A tryptophan, the bulkiest of the amino acids, sits in a helix at the binding site of this EthD family reductase from Arthrobacter. The binder is an antibody Fv. Everything said here about structure and binding comes from computed models, with nothing measured.

Target sequence: MTYTLAFLTRPKPGITLEKFYQHYTEVHRPLAEKLPGLLSYRQTRILKEGYRGDDAIDYAAYSEYTFENEGDAATAFESPEGIALNEDTGRFMDWPSVLTIPLAELGTYRS

Starting Fv: VH: QVQLVQSGAEVKKPGASVKVSCKASGYTFTDYSMHWVRQAPGQGLEWIGKIGPENGEAHFNQKFEDRATLTVDRSTSTVYMELSSLRSEDTAVYYCAKIGYNSRDYWGQGTTVTVSS VL: DIQMTQSPSSLSASVGDRVTITCRTSGNVGAYLAWYQQKPGKAPKLLIYNIANLADAVPSRFSGSGSGTDYTLTISSLQPEDFATYYCQHHGIITLTFGGGTKVEIK

This is the structural model for those sequences.
């Protein structure tokens, strides 16, 4: 059974959404792709059209990192590549608001 | 309400083993890992290991890998920590704890284990 | 493994004082730094999670800050119930690491 870590993230104070997504794709993504043992990486922008008024979600991005198992995920994030990724996260993401979501797959469908 | 209730105090001789239980209630037991942390008299907190109650996979602080065992009984929502080849320096209060990234912690009341000759 | 160094190991303070406790990590821990309070004979109580978020029912005089390898717990105006030992803690994917603790005593 694979192990996935998902994250909900938002810009560091003072960083525009435009600059956030630019850095996310141009700088952060190449760093994430270097993680040892990474089976898949999914980087997405949150569309706000389903949220409005007082109930609007204030997160900008959702990502998933999938590994063979929890041990491989731990090794990856503790590696030099993982440390570099975390350092880059601190340059543009608001660390205190990050939601970390461990996931276990129930199933998948592909056509 | 989340509750973690641990078994009672233990007195052991060096070389023996101790098995401490931690019964969980008030949440979906299989959704969360259970951690074990100990504290020797006058000392800081020391992480022993964790176990995932769904898959039974356990991970340990390297210091304890050859002496500690973590098991689960899903039918009773109970985690067990066993420490073998006890020494006097294993005298401590042992805690089970439900700890997550984003949320409230819940800690057991602690179990005092005394190792004396 | 992440190593955690707290300073000071102990301090004496009076009610009303501003207290600052620091935690230095051997590597960037990102969001995964927490602060705990422990009173004698009690289990640790979570104060701050993810660097700066107050846990439920924690008074606003407690605050957390920091980034990279340097983190701080601040008590803006120390109260009688705040005399305790404080620990920083890193939550890895698998491992937990605690700092050595800072005992806050009555002056």

Numbering runs sequentially along each chain. HC and LC mark the antibody's heavy and light chains, and unmarked residues belong to the target. Each mutant is compared with the template, the best design so far.

What happens with threonine in place of HC Asn102, tyrosine in place of LC Asn28 and isoleucine in place of LC Tyr32? The mutant is predicted to be strongly deleterious. It cannot be placed reliably, so its contacts are unknown. In the template, HC Asn102 and LC Tyr32 both hydrogen-bond to Thr100, while LC Asn28 grazes Asn86 and Glu87.

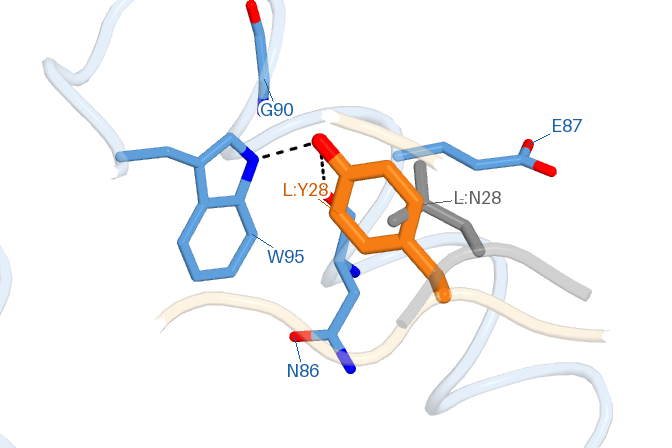
Tyrosine (orange) in place of LC Asn28 (gray), with the target's Asn86, Glu87 and Trp95 in blue. Only one of the repeated predictions is pictured each time, with dashes for its possible hydrogen bonds; the discussion ignores those that don't recur across predictions.

How does leucine fare in place of both HC Tyr101 and LC Asn53? The pair is predicted to be deleterious. HC Leu101 keeps Thr100 but loses Pro102, and LC Leu53 rests against Pro96 without the asparagine's hydrogen bond to its backbone. Either loss could matter.

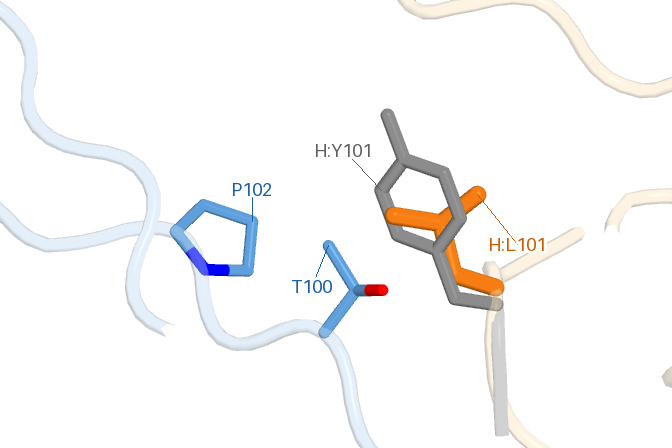
Leucine in place of HC Tyr101, with Thr100 and Pro102.

What about proline in place of HC Lys50 and arginine in place of HC Tyr101? The predicted effect is strongly deleterious, and no dependable binding mode emerges. Proline cannot make the lysine's salt bridge to Glu70, and arginine may be a poor match for the uncharged Thr100 and Pro102.

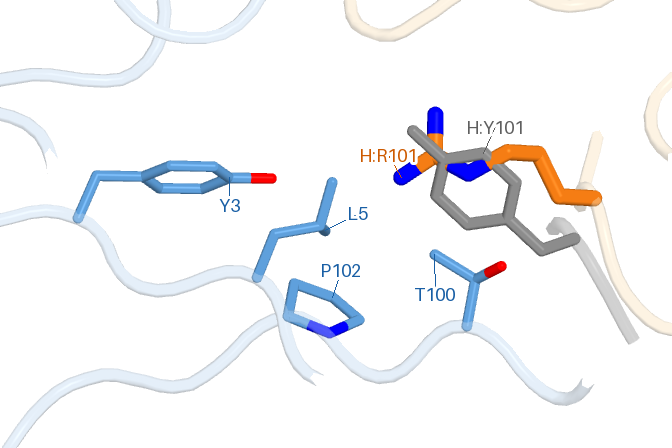
Arginine in place of HC Tyr101, with Leu5, Thr100 and Pro102.

What comes of aspartate in place of LC Asn50, valine in place of LC Ile93 and leucine in place of LC Thr95? Together they are predicted to be strongly deleterious, leaving the complex uncertain. LC Ile93 had nestled among Tyr3, Leu5, Ala73, Ala74 and Phe77, while LC Thr95 had no lasting contact. LC Asn50 had hydrogen-bonded to the Val98 backbone, and aspartate's side chain cannot act as a donor, which is one possible cause.

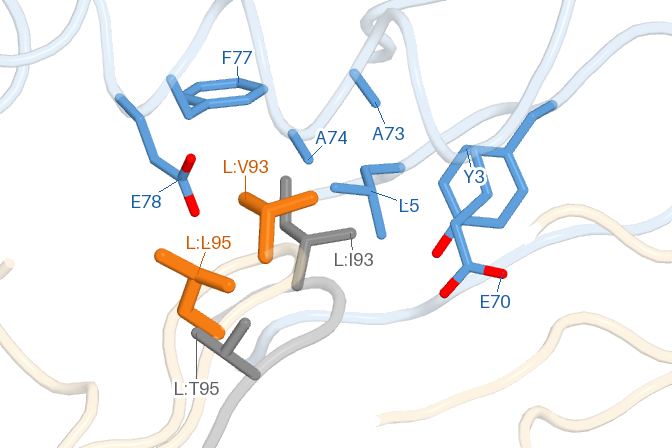
Valine in place of LC Ile93 and leucine in place of LC Thr95, with Tyr3, Leu5, Phe77 and Glu78.

What follows from alanine in place of LC Asn28 and leucine in place of LC Ile51? This mutant is predicted to be beneficial and becomes the template. Both positions had only brushed the target. Now LC Ala28 meets Glu87 and Trp95, and LC Leu51 lies against Trp95 and Pro96. LC Ala31 also gains Val98 and LC Tyr71 gains Trp95, suggesting a snugger nonpolar fit around the tryptophan.

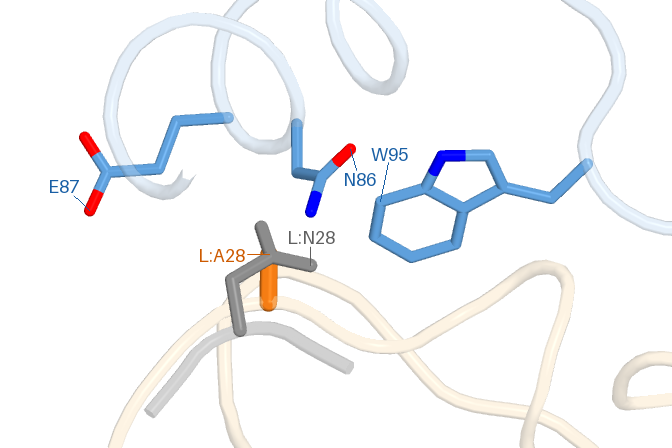
Alanine in place of LC Asn28, with Asn86, Glu87 and Trp95.

How does the template take methionine in place of LC Gly30, leucine in place of LC Asn50 and histidine in place of LC Thr95? The combination is predicted to be deleterious. LC Met30 reaches Phe7, Phe77, Asn86 and Trp95, but LC Leu50 gives up the hydrogen bond to Val98, and LC His95 engages nothing steadily. The recent gains at LC Ala31 and LC Tyr71 vanish too. Added nonpolar contact apparently fails to repay these losses.

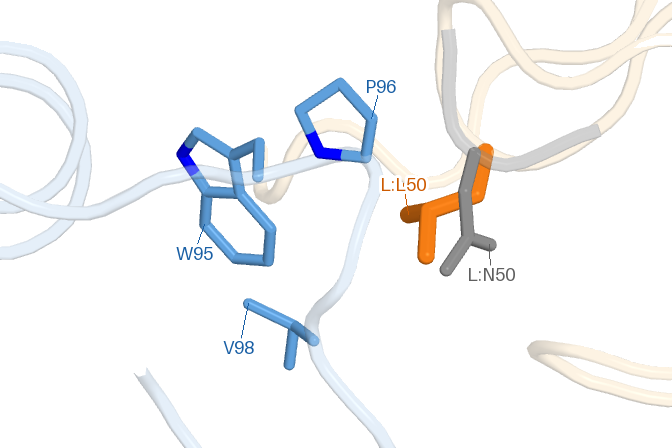
Leucine in place of LC Asn50, with Trp95, Pro96 and Val98.

And arginine in place of HC His59, tyrosine in place of LC Ala28 and aspartate in place of LC Ala31? These are predicted to be strongly deleterious, with no trustworthy placement. The histidine had hydrogen-bonded to Glu70. Tyrosine may crowd Glu87 and Trp95, and aspartate would bring charge beside the nonpolar Val98.

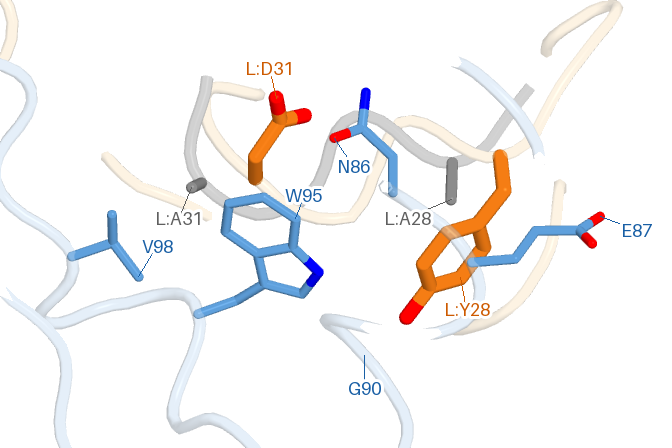
Tyrosine in place of LC Ala28 and aspartate in place of LC Ala31, with Glu87, Trp95 and Val98.

What do tryptophan in place of HC Tyr101, asparagine in place of LC Ala28 and proline in place of LC Ala31 do? They are predicted to be deleterious. HC Trp101 keeps Thr100 and Pro102, so the trouble may lie in the light chain. There, LC Asn28 trades Glu87 and Trp95 for a hydrogen bond to Asn86, LC Pro31 touches Trp95 instead of Val98, and LC Leu51 and LC Tyr71 lose Pro96 and Trp95, respectively.

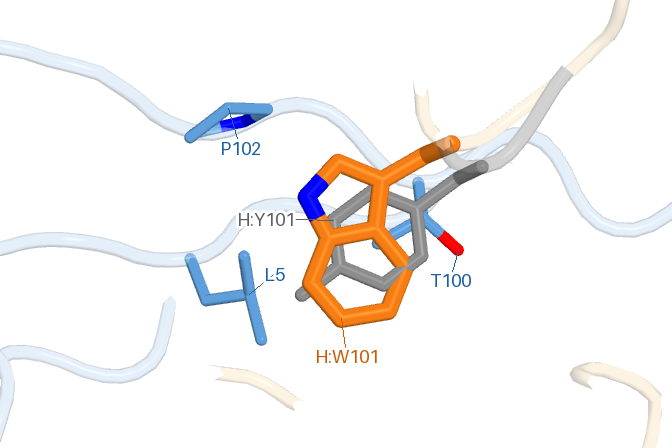
Tryptophan in place of HC Tyr101, with Leu5, Thr100 and Pro102.

What if glycine stands in place of both LC Tyr32 and LC Leu51? A strongly deleterious effect is predicted. The former loses its hold on Thr100 and the latter on Trp95 and Pro96, while LC Tyr71 also leaves Trp95. Lacking side chains, the glycines presumably leave these surfaces uncovered.

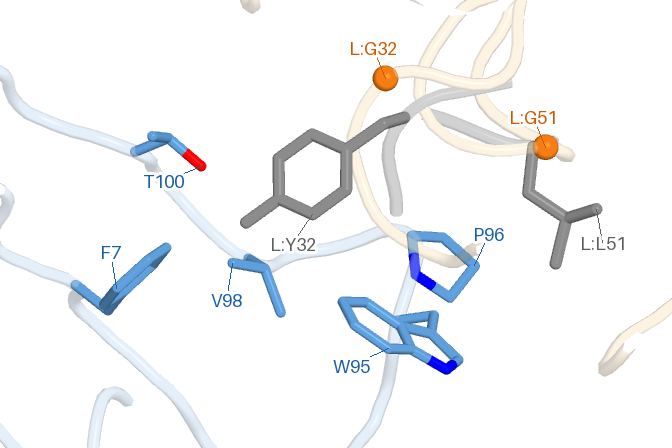
Glycine in place of LC Tyr32 and LC Leu51, with Trp95, Pro96 and Thr100.

How do glutamate in place of HC Tyr101 and arginine in place of LC Ala28 fare? They are predicted to be strongly deleterious, and the binding mode is unresolved. Glutamate offers no ring to cover Thr100 and Pro102, and arginine may be too long for the space by Glu87 and Trp95.

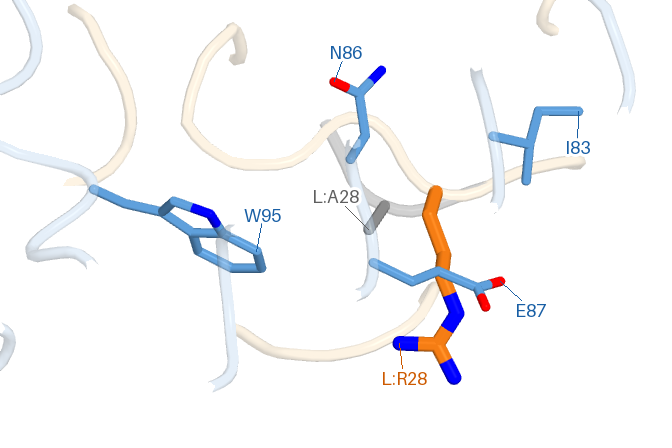
Arginine in place of LC Ala28, laid onto the template's pose, with Asn86, Glu87 and Trp95.

What about lysine in place of HC Gly52, valine in place of LC Ile93 and serine in place of LC Thr95? The set is predicted to be beneficial and is carried forward as the template. Where glycine made no stable contact, HC Lys52 forms a salt bridge with Glu70. LC Val93 keeps the isoleucine's partners, and LC Ser95 skims Glu78 as threonine did. The new charge pair is the likeliest explanation, though it is not tested alone.

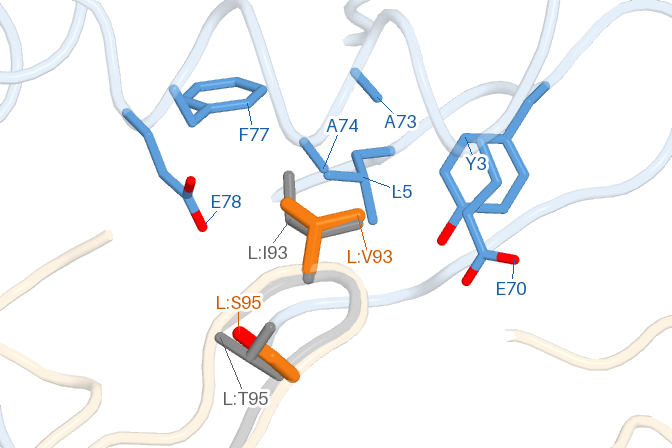
Valine in place of LC Ile93 and serine in place of LC Thr95, with Tyr3, Leu5, Phe77 and Glu78.

What results from arginine in place of LC Leu51 and serine in place of LC Asn53? This pair is predicted to be strongly deleterious. Arginine still touches Trp95, and serine keeps the hydrogen bond to Pro96 but no longer rests against it. LC Ala28 loses Glu87 and LC Ala31 loses Val98, so the mutations may unsettle the neighboring loop.

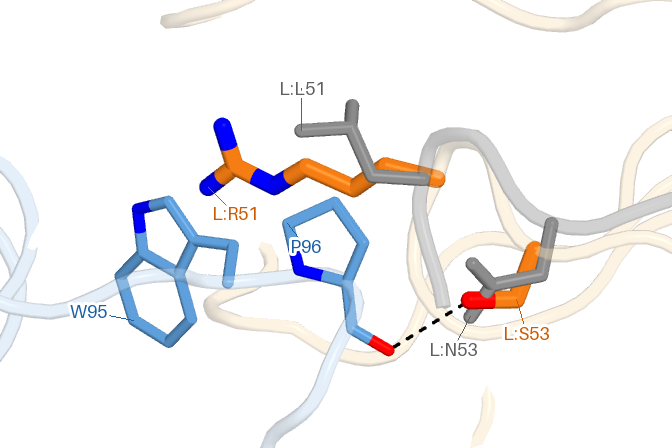
Arginine in place of LC Leu51 and serine in place of LC Asn53, with Trp95 and Pro96.

What does tryptophan do in place of both HC Tyr101 and LC Tyr32? The mutant is predicted to be beneficial and takes over as the template. Both rings keep the tyrosines' contacts and reach Leu5, which LC Val93 relinquishes. LC Trp32 also meets Phe7 and Phe77, and LC Asn50 adds a hydrogen bond to the Pro96 backbone. The larger rings seem to fill this hydrophobic surface better.

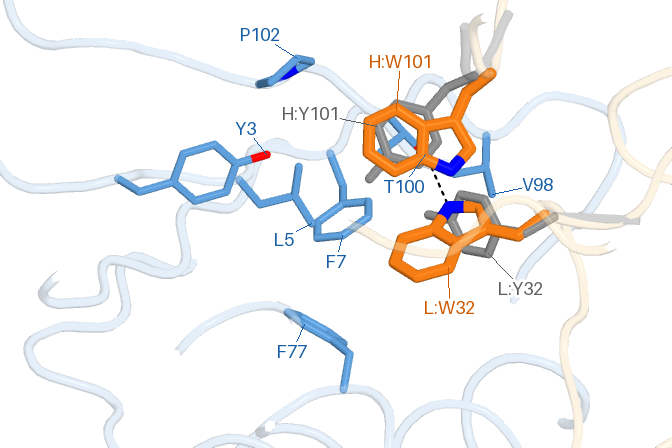
Tryptophan in place of LC Tyr32 and HC Tyr101, with Leu5, Phe7, Phe77, Thr100 and Pro102.

What happens with threonine in place of HC Asn102, methionine in place of LC Leu51 and leucine in place of LC Ala52? The outcome is predicted to be strongly deleterious. Threonine loses both Leu99 and the hydrogen bond to the Thr100 backbone, perhaps because it is too short. LC Leu52 stays on Pro96, but LC Met51 retains only Trp95, and LC Val93 slips off Phe77.

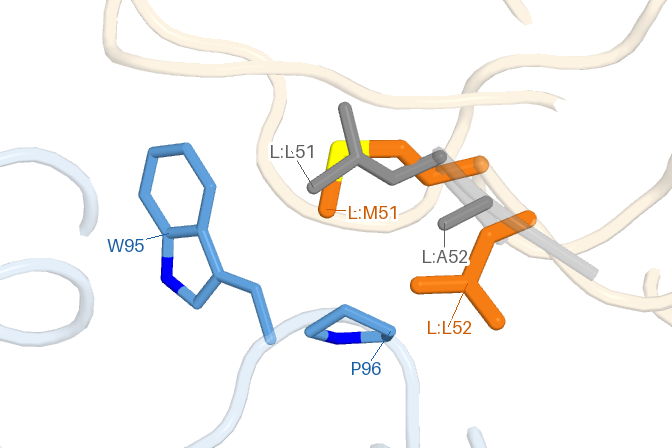
Methionine in place of LC Leu51 and leucine in place of LC Ala52, with Trp95 and Pro96.

How about lysine in place of LC Ala28 and glutamine in place of LC Val29? These mutations are predicted to be strongly deleterious. Lysine gains a salt bridge with Glu87, but the backbone hydrogen bond to Asn86 disappears, and glutamine merely grazes Ile83. LC Ala31 loses Val98, LC Leu51 loses Trp95, and LC Trp32 exchanges Leu5 for Trp95. The disturbed fit probably outweighs the charge pair.

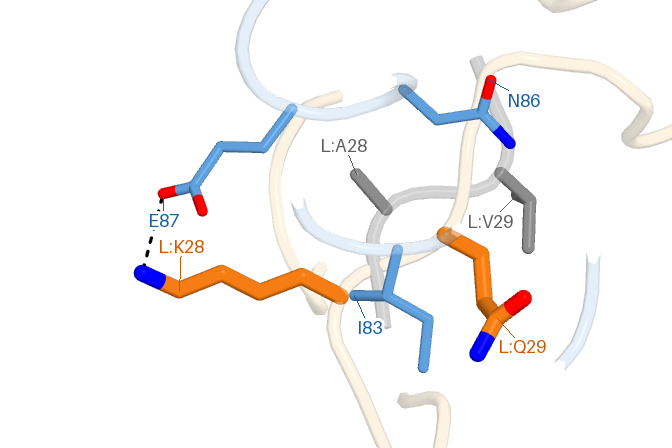
Lysine in place of LC Ala28 and glutamine in place of LC Val29, with Ile83, Asn86 and Glu87.

What comes of arginine in place of HC Lys50 and serine in place of HC His59? The pair is predicted to be neutral, and the template stays. Arginine preserves the salt bridge to Glu70, and serine gives up only a faint contact with that residue.

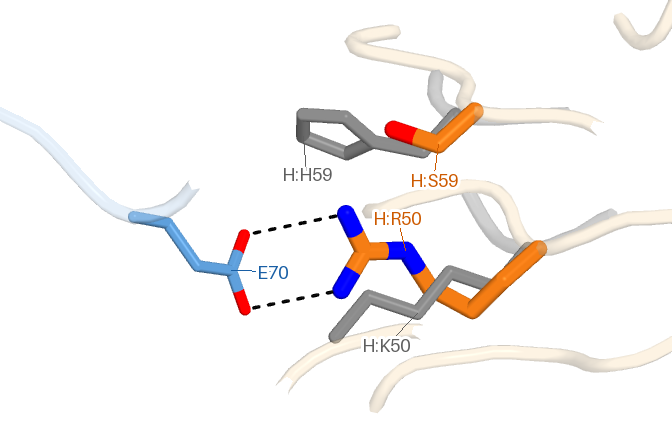
Arginine in place of HC Lys50 and serine in place of HC His59, with Glu70.

The best design overall carries HC Lys52 and Trp101 with LC Ala28, Trp32, Leu51, Val93 and Ser95. It is predicted to be a large improvement on the start, with a confidently modelled interface.

Final Fv: VH: QVQLVQSGAEVKKPGASVKVSCKASGYTFTDYSMHWVRQAPGQGLEWIGKIKPENGEAHFNQKFEDRATLTVDRSTSTVYMELSSLRSEDTAVYYCAKIGWNSRDYWGQGTTVTVSS VL: DIQMTQSPSSLSASVGDRVTITCRTSGAVGAWLAWYQQKPGKAPKLLIYNLANLADAVPSRFSGSGSGTDYTLTISSLQPEDFATYYCQHHGVISLTFGGGTKVEIK

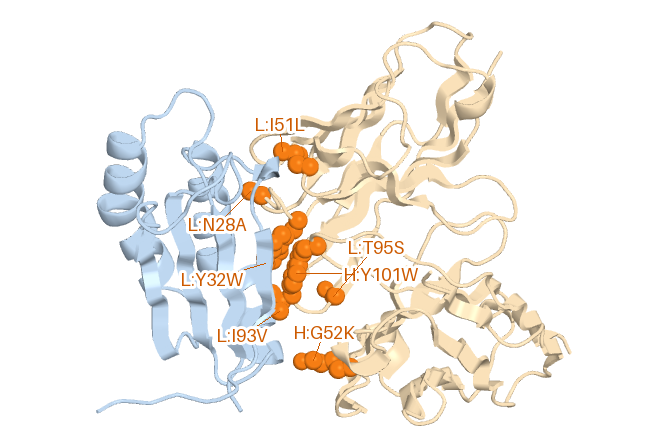
The final complex, with the target pale blue, the binder pale orange and side chains that differ from the start as orange spheres.

Because the mutations come in groups, preferences at single positions are inferences. The predictions favor large aromatic rings at HC 101 and LC 32 over Leu5, Phe7, Phe77, Thr100 and Pro102, with a branched nonpolar residue at LC 93 beside Tyr3 and Phe77. Around Trp95, Pro96 and Val98, they favor leucine at LC 51 and alanine at LC 31, along with a small side chain at LC 28 next to Glu87. Asparagines at HC 102, LC 50 and LC 53 supply hydrogen bonds to the target's backbone, and positive charges at HC 50 and HC 52 complement Glu70.

The same predictions argue against bulk at LC 28, charge at LC 31, LC 51 or HC 101, shrinking the aromatic residues, and trading backbone hydrogen bonds for nonpolar contact.